A nanobody against a GxxExxY protein from Pedobacter

The target was a GxxExxY protein from an unclassified Pedobacter, and the sequence used may represent one domain of it. Its site consisted of a strand near the C-terminus, the loop leading into that strand, and parts of nearby helices.

Target sequence: MVLINIEMKIHRHLGKNLNAGLYKHAFEAELSDKAISFVANKQYDVNYNGVILNYKFHVDFLVEDDVLVIVKSSRQTLDAIETSVYQKLVTPKPKTVLIINFYEDLLQFKKIIIND

Starting nanobody: QVQLQESGGGLVQAGGSLKLSCTASGLVDSLVMMGWFRQIARKKREFVASITTFDNVTNYLDSVKGRFIISRDDAKNTLYLQMNSLKPEDTAVYYCAASNEYSNPEDPSKYSYWGQGTQVTVSS

Predicted complex (target, then binder):
Amino acid sequence: MVLINIEMKIHRHLGKNLNAGLYKHAFEAELSDKAISFVANKQYDVNYNGVILNYKFHVDFLVEDDVLVIVKSSRQTLDAIETSVYQKLVTPKPKTVLIINFYEDLLQFKKIIIND
Amino acid sequence: QVQLQESGGGLVQAGGSLKLSCTASGLVDSLVMMGWFRQIARKKREFVASITTFDNVTNYLDSVKGRFIISRDDAKNTLYLQMNSLKPEDTAVYYCAASNEYSNPEDPSKYSYWGQGTQVTVSS
């Protein structure tokens, strides 16, 4: 998957445990260079039991209207980050969520396929 | 949810070869890492080999490098382990493992899905 390879490249060049904003800006630059369409800081409605709440959930990127990308550089586990994302409550639901954490020496990421 | 099924184990003489297969079914598109582990009775599960699904980067236990080859067939959702120049110390139950999380490939706690194992016995 080209997005994972981009994040691996960024991790290789910048190293670990820098400010998450730096990795986000690098990701934007790589997407633009490859002419991959994206929306930064994407807002989503939250659906709770069929009701759209008066609350907006924000995610770092929506890439090609298909993949939510969440960029972290923190001590949180991938499972803790996943729990905080509310991807099952978001409307419209994305097909794929990619969580990337730049905190450790080895790039850590988790791929989630959302299929009701 | 992913199901893993191993096959190809058996009895072989030292110096021989076996090819293990592991077929994945279910939400297989979520997988980012697959691997093989082995376990001898009364010992901890040992990493053998891993492969990433997104760029096919491989990693091997030092003692099997050059003898074992991990590979994938995406069309069949099948992971392989070609085991050559087998030694009696390779005797173990071999487990297929997979994860939708990429992290330390040698750490069994990082793999969410496991097969039931297949016995490989190498006679001297």

Numbering runs sequentially along each chain and follows no antibody scheme. All structures and changes in binding came from computation, not from experiment.

The target's strand ran from Q108 to I113, with E104 to L107 in the preceding loop and I4, M8, L78 and D79 in helices. In the starting nanobody, CDR1 lay against F109, K111 and I113, and CDR2 reached I4, M8 and F109. CDR3 formed backbone hydrogen bonds with the strand. Each candidate was made from the best design so far and compared with it.

The first candidate carried Y102T in CDR3. The tyrosine had rested against target L106 and F109 and shared a backbone hydrogen bond with F109. The substitution was predicted to diminish binding. No reliable pose emerged, so the new contacts were unknown, but threonine may have been too short to cover these hydrophobic residues.

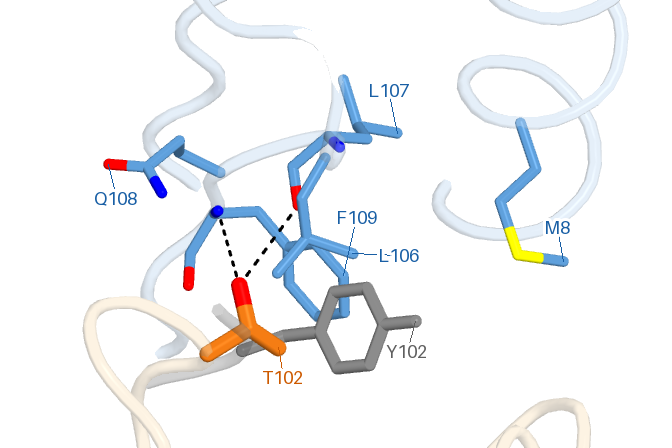
Y102T beside target L106 and F109, with the old side chain in gray, the new one in orange and target residues in blue. Dashes in these pictures mark polar contacts in a single prediction; a bond that most other predictions lack is treated as absent in the text.

D55P replaced a CDR2 aspartate that only grazed target N5. Predicted binding was essentially unchanged, and the substitution was not kept. Proline met target I4, N5 and M8, and binder V57 reached M8, but binder F54 lost I4 and F109. The gains and losses may have cancelled.

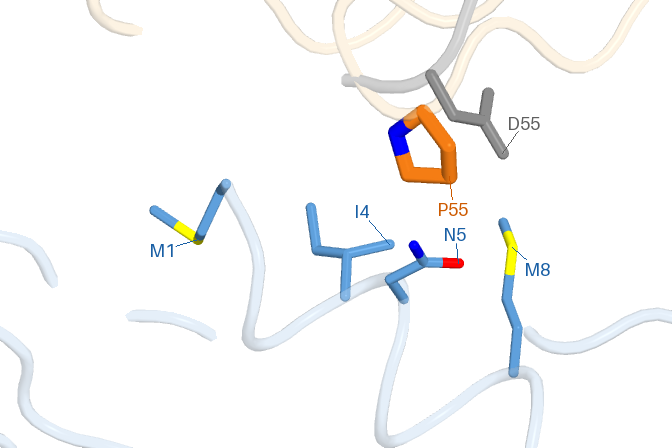
D55P beside target I4, N5 and M8.

E101L changed a CDR3 glutamate that lay against target L78 and K110, close to the like charge of target D79. It was predicted to boost binding greatly, and this became the best design so far. Leucine touched all three residues. The nanobody's own K110 formed a salt bridge with D79, and its S103 gained a hydrogen bond to target Q108, although its N100 lost contact with target K110. Leucine probably relieved repulsion while giving L78 a nonpolar partner.

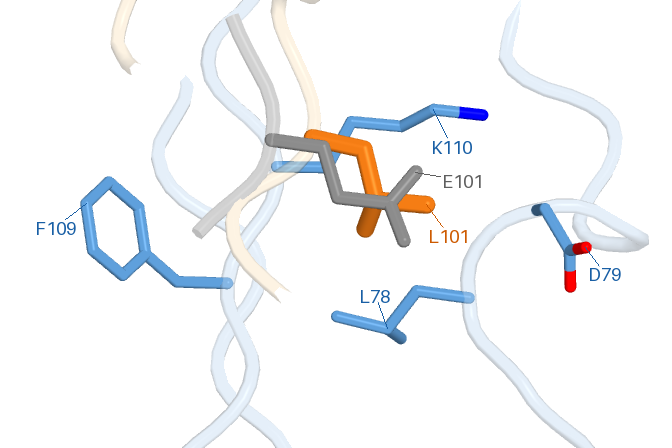
E101L among target L78, D79 and K110.

L101S put serine in place of that leucine, with its contacts to target L78, D79 and K110. The modelled interface deteriorated sharply. Serine kept only target K110, and both the salt bridge and the hydrogen bond to Q108 disappeared. Removing the negative charge was apparently not enough without a side chain that could cover L78.

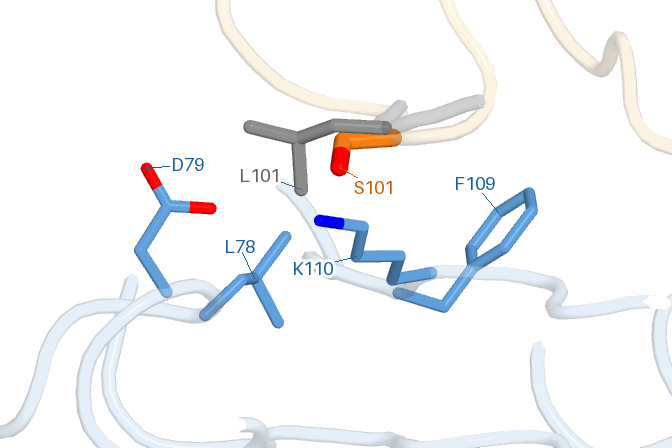
L101S among target L78, D79 and K110.

Another candidate combined V32A in CDR1 with N100D and N104S in CDR3. V32 had contacted target F109 and K111, N100 had hydrogen-bonded to the K111 backbone, and N104 had brushed target L106. This was expected to be a much weaker binder, and it could not be placed on the target with confidence. Alanine offers less nonpolar surface and aspartate lacks the side-chain donor of asparagine, but no single substitution could be blamed.

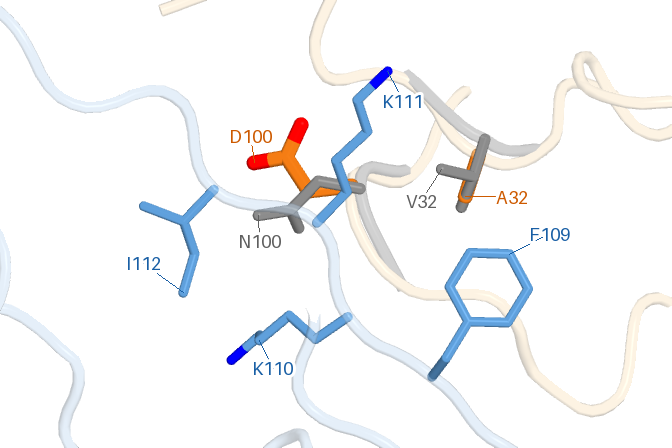
N100D and V32A, laid onto the earlier design's pose, beside target F109 and K111.

Y102R exchanged the tyrosine lying against target L106 and F109 for arginine. The predicted effect was positive, and the substitution was carried forward. Arginine retained those contacts and the backbone bond with F109, and added a hydrogen bond to the backbone of target L107. Unlike threonine, it was probably long enough to cover the hydrophobic surface, with a polar tip to spare.

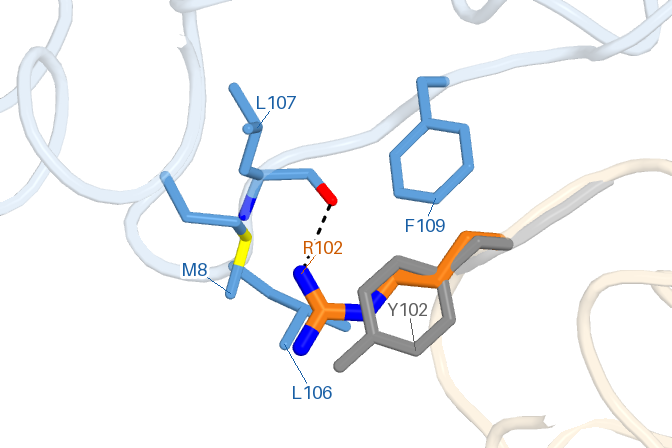
Y102R beside target L106, L107 and F109.

S30D altered a CDR1 serine that by then made only glancing contact with target K111 and I113. It was predicted to destabilize the complex markedly. Aspartate settled against I113, while binder L101 lost target D79 and Q108, a contact it had acquired along the way, and binder S103 lost its bond to Q108. A charge against a hydrophobic residue may have been costly and shifted the pose.

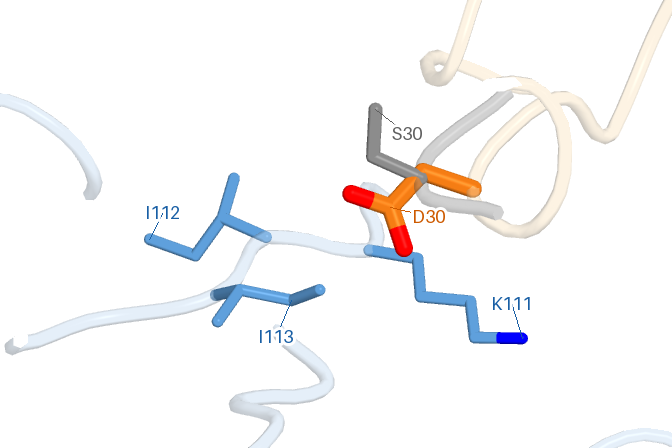
S30D beside target K111 and I113.

S103H replaced the CDR3 serine that hydrogen-bonded to target Q108. The predicted effect was strongly negative. Histidine kept a hydrogen bond and also leaned on Q108, while binder L101 lost touch with that residue. The ring may have crowded the loop, though the contacts did not account for so large a change.

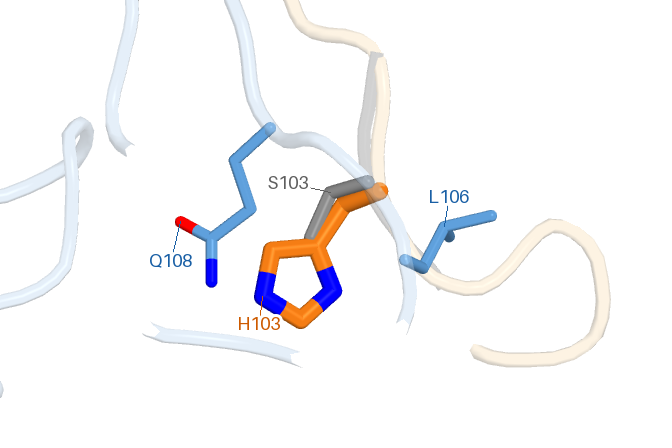
S103H beside target L106 and Q108.

L101F introduced an aromatic ring where leucine touched target L78, D79, Q108 and K110. The result was expected to be a weaker binder. Phenylalanine met the same residues, so the contacts gave no explanation, but a flat, rigid ring may have fitted less well than a branched chain.

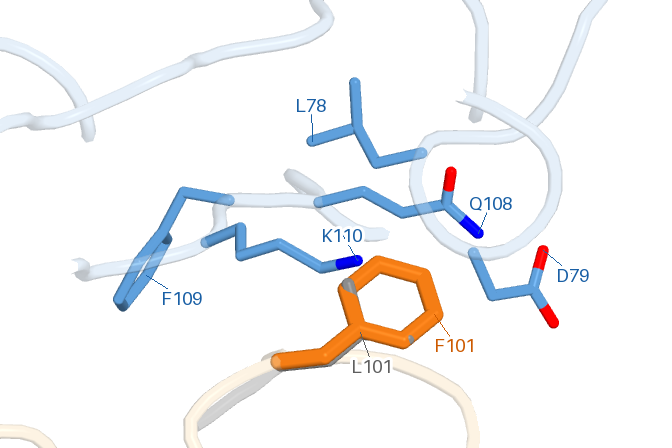
L101F among target L78, D79, Q108 and K110.

S103M, P105F and K110H were made together in CDR3. S103 had bonded to target Q108, P105 had skimmed target L106, and binder K110 had paired with target D79. The set was predicted to diminish binding severely. Methionine touched target T77, D79 and Q108 without the hydrogen bond, phenylalanine found no stable partner, and histidine scarcely reached D79. Losing both the hydrogen bond and the salt bridge was a plausible cause, although the individual effects were not separated.

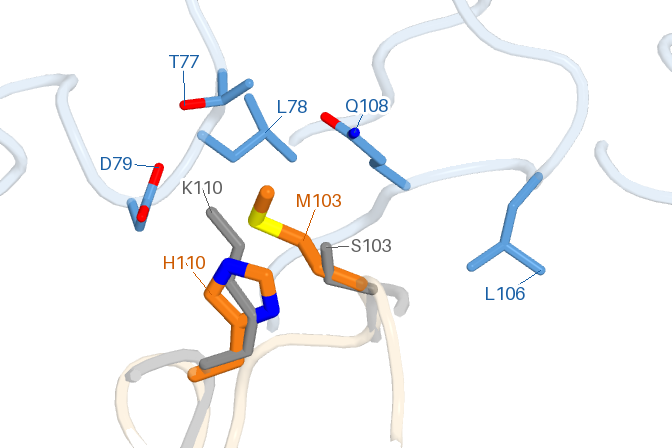
S103M and K110H near target T77, D79 and Q108.

V32I enlarged the CDR1 valine that sat against target F109 and K111. The modelled interface deteriorated. Isoleucine had the same partners, which left the cause unclear, though there may have been little room for an extra carbon.

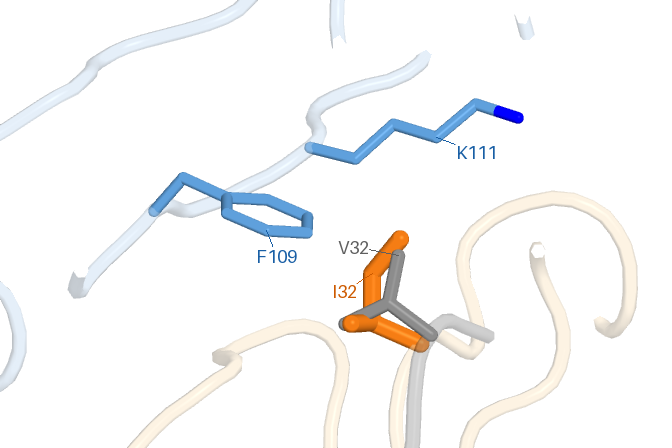
V32I beside target F109 and K111.

With L101W, tryptophan took the place of the leucine contacting target L78, D79, Q108 and K110. It was predicted to destabilize the complex greatly. Tryptophan held on to L78 and D79 but lost the other two. Taken with phenylalanine, this suggested that larger rings were increasingly hard to accommodate.

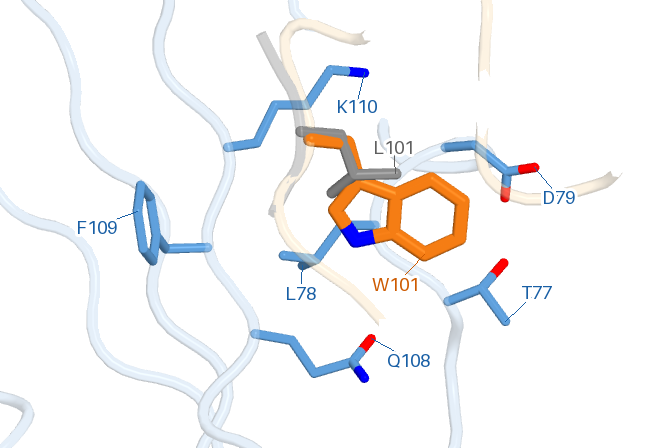
L101W among target L78, D79, Q108 and K110.

One candidate joined D29S in CDR1 with R102Y and N104Y in CDR3. D29 had made a backbone hydrogen bond to target K111, R102 had engaged target L106, L107 and F109, and N104 had barely reached L106. The modelled interface improved, and all three substitutions were carried forward. S29 kept the backbone bond, and the restored Y102 contacted target M8, L106, L107 and F109. Y104 lay against target L106 and E104 and hydrogen-bonded to the latter, while binder L101 lost target Q108 and K110. Wider coverage of the target's loop may have helped, but the gain belonged to the combination, since arginine had earlier been favored over tyrosine at 102.

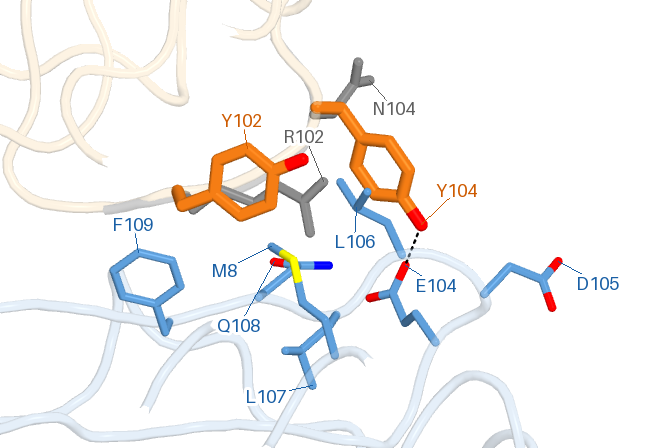
R102Y and N104Y beside target M8, E104, L106, L107 and F109.

F54L changed the CDR2 phenylalanine that spanned target I4, M8 and F109. The predicted effect was negative. Leucine kept F109 and picked up target M1, but lost I4 and M8. It probably lacked the breadth to bridge helix and strand.

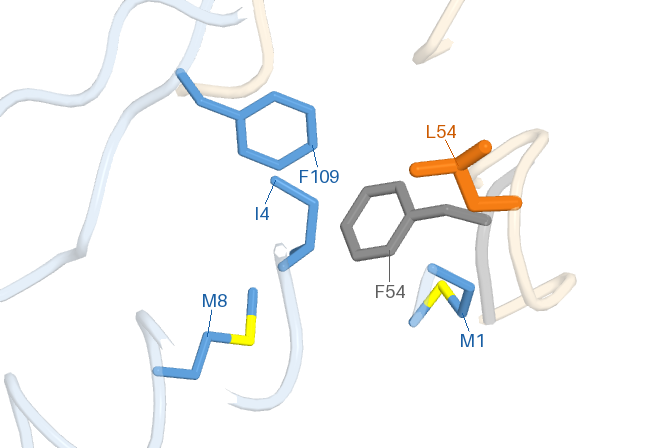
F54L among target M1, I4, M8 and F109.

L101E restored the original glutamate where leucine now touched target L78 and D79. This candidate was expected to be a far weaker binder. Glutamate only grazed target L78, F109 and K110. Binder K110 lost its salt bridge, Y104 its bond to target E104, and Y102 its contact with target L107. The reversal supported the view that an acid was poorly suited to this spot near D79.

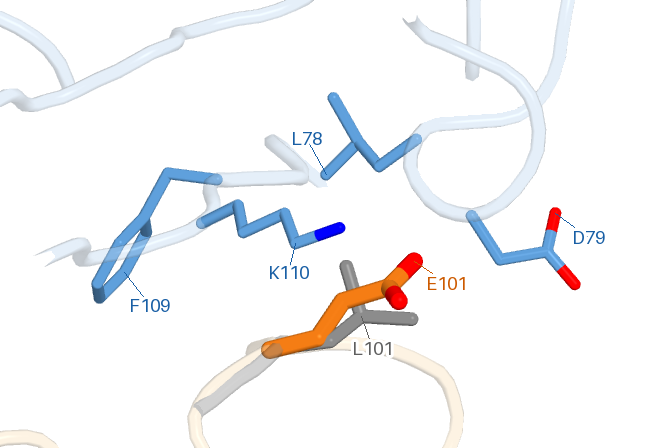
L101E among target L78, D79, F109 and K110.

F54I placed isoleucine where phenylalanine met target I4, M8 and F109. It was predicted to diminish binding. Like leucine, isoleucine touched only target M1 and F109, and binder Y102 also lost target L107. Hydrophobicity alone did not seem to replace the reach of the ring.

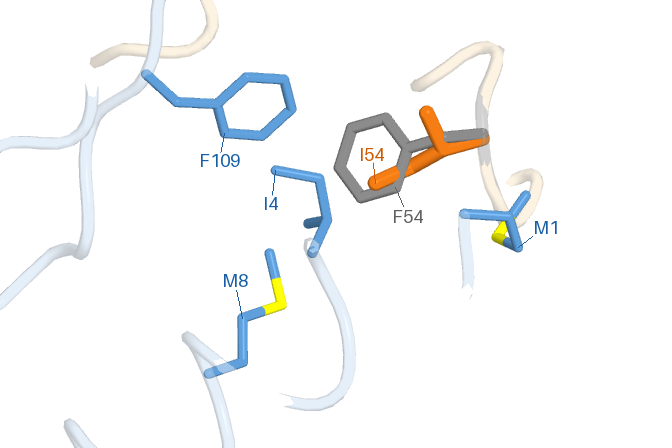
F54I among target M1, I4, M8 and F109.

S29T and S30A in CDR1 were combined with L101K in CDR3. S29 had made the backbone bond to target K111, S30 had brushed K111 and I113, and L101 had rested against target L78 and D79. The modelled interface deteriorated substantially. The CDR1 contacts were unchanged. K101 touched target L78 and K110 and formed a salt bridge with D79, but binder K110 lost its own bridge. Binder S103 and Y104 also lost packing against target Q108 and E104, respectively. The new lysine may merely have displaced an existing partner of D79, although it was never tested alone.

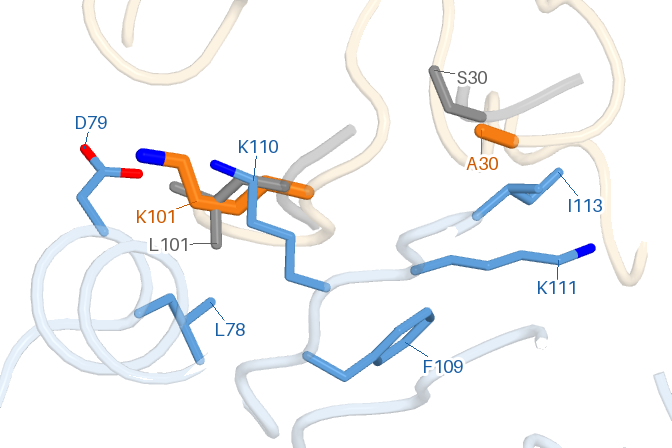
L101K and S30A near target L78, D79, K110, K111 and I113.

The best design overall was the candidate made with D29S, R102Y and N104Y, which differed from the start by D29S, E101L and N104Y. It was expected to be a much stronger binder than the starting nanobody, and its interface was modelled with confidence.

Final nanobody: QVQLQESGGGLVQAGGSLKLSCTASGLVSSLVMMGWFRQIARKKREFVASITTFDNVTNYLDSVKGRFIISRDDAKNTLYLQMNSLKPEDTAVYYCAASNLYSYPEDPSKYSYWGQGTQVTVSS

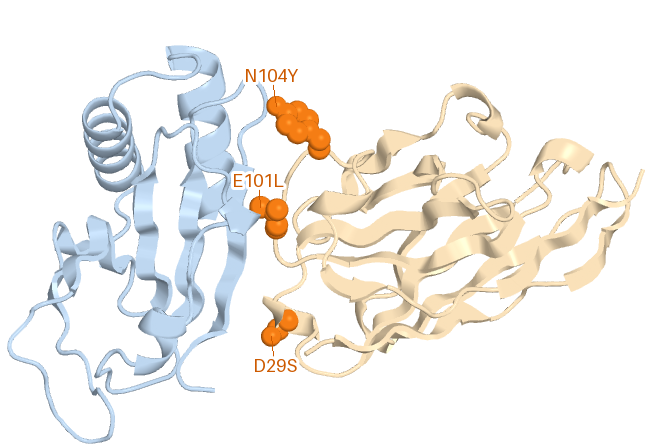
The whole final complex, with the target in pale blue, the binder in pale orange and side chains that differ from the start as orange spheres.

For this target, the predictions favored a binder that hydrogen-bonded to the strand backbone at F109 and K111, through binder positions 29, 100 and 102, and covered the hydrophobic surface around it. They favored valine at 32 against target F109 and K111, phenylalanine at 54 across I4, M8 and F109, and leucine at 101 against L78. Position 102 suited a long side chain, tyrosine or arginine, over target L106 and F109. The preferred polar partners were serine at 103 for target Q108, lysine at 110 for target D79 and, as part of a combination, tyrosine at 104 for target E104. The predictions argued against an acid at 30 or 101, serine or an aromatic ring at 101, threonine at 102, leucine or isoleucine at 54, and added bulk at 32 or 103.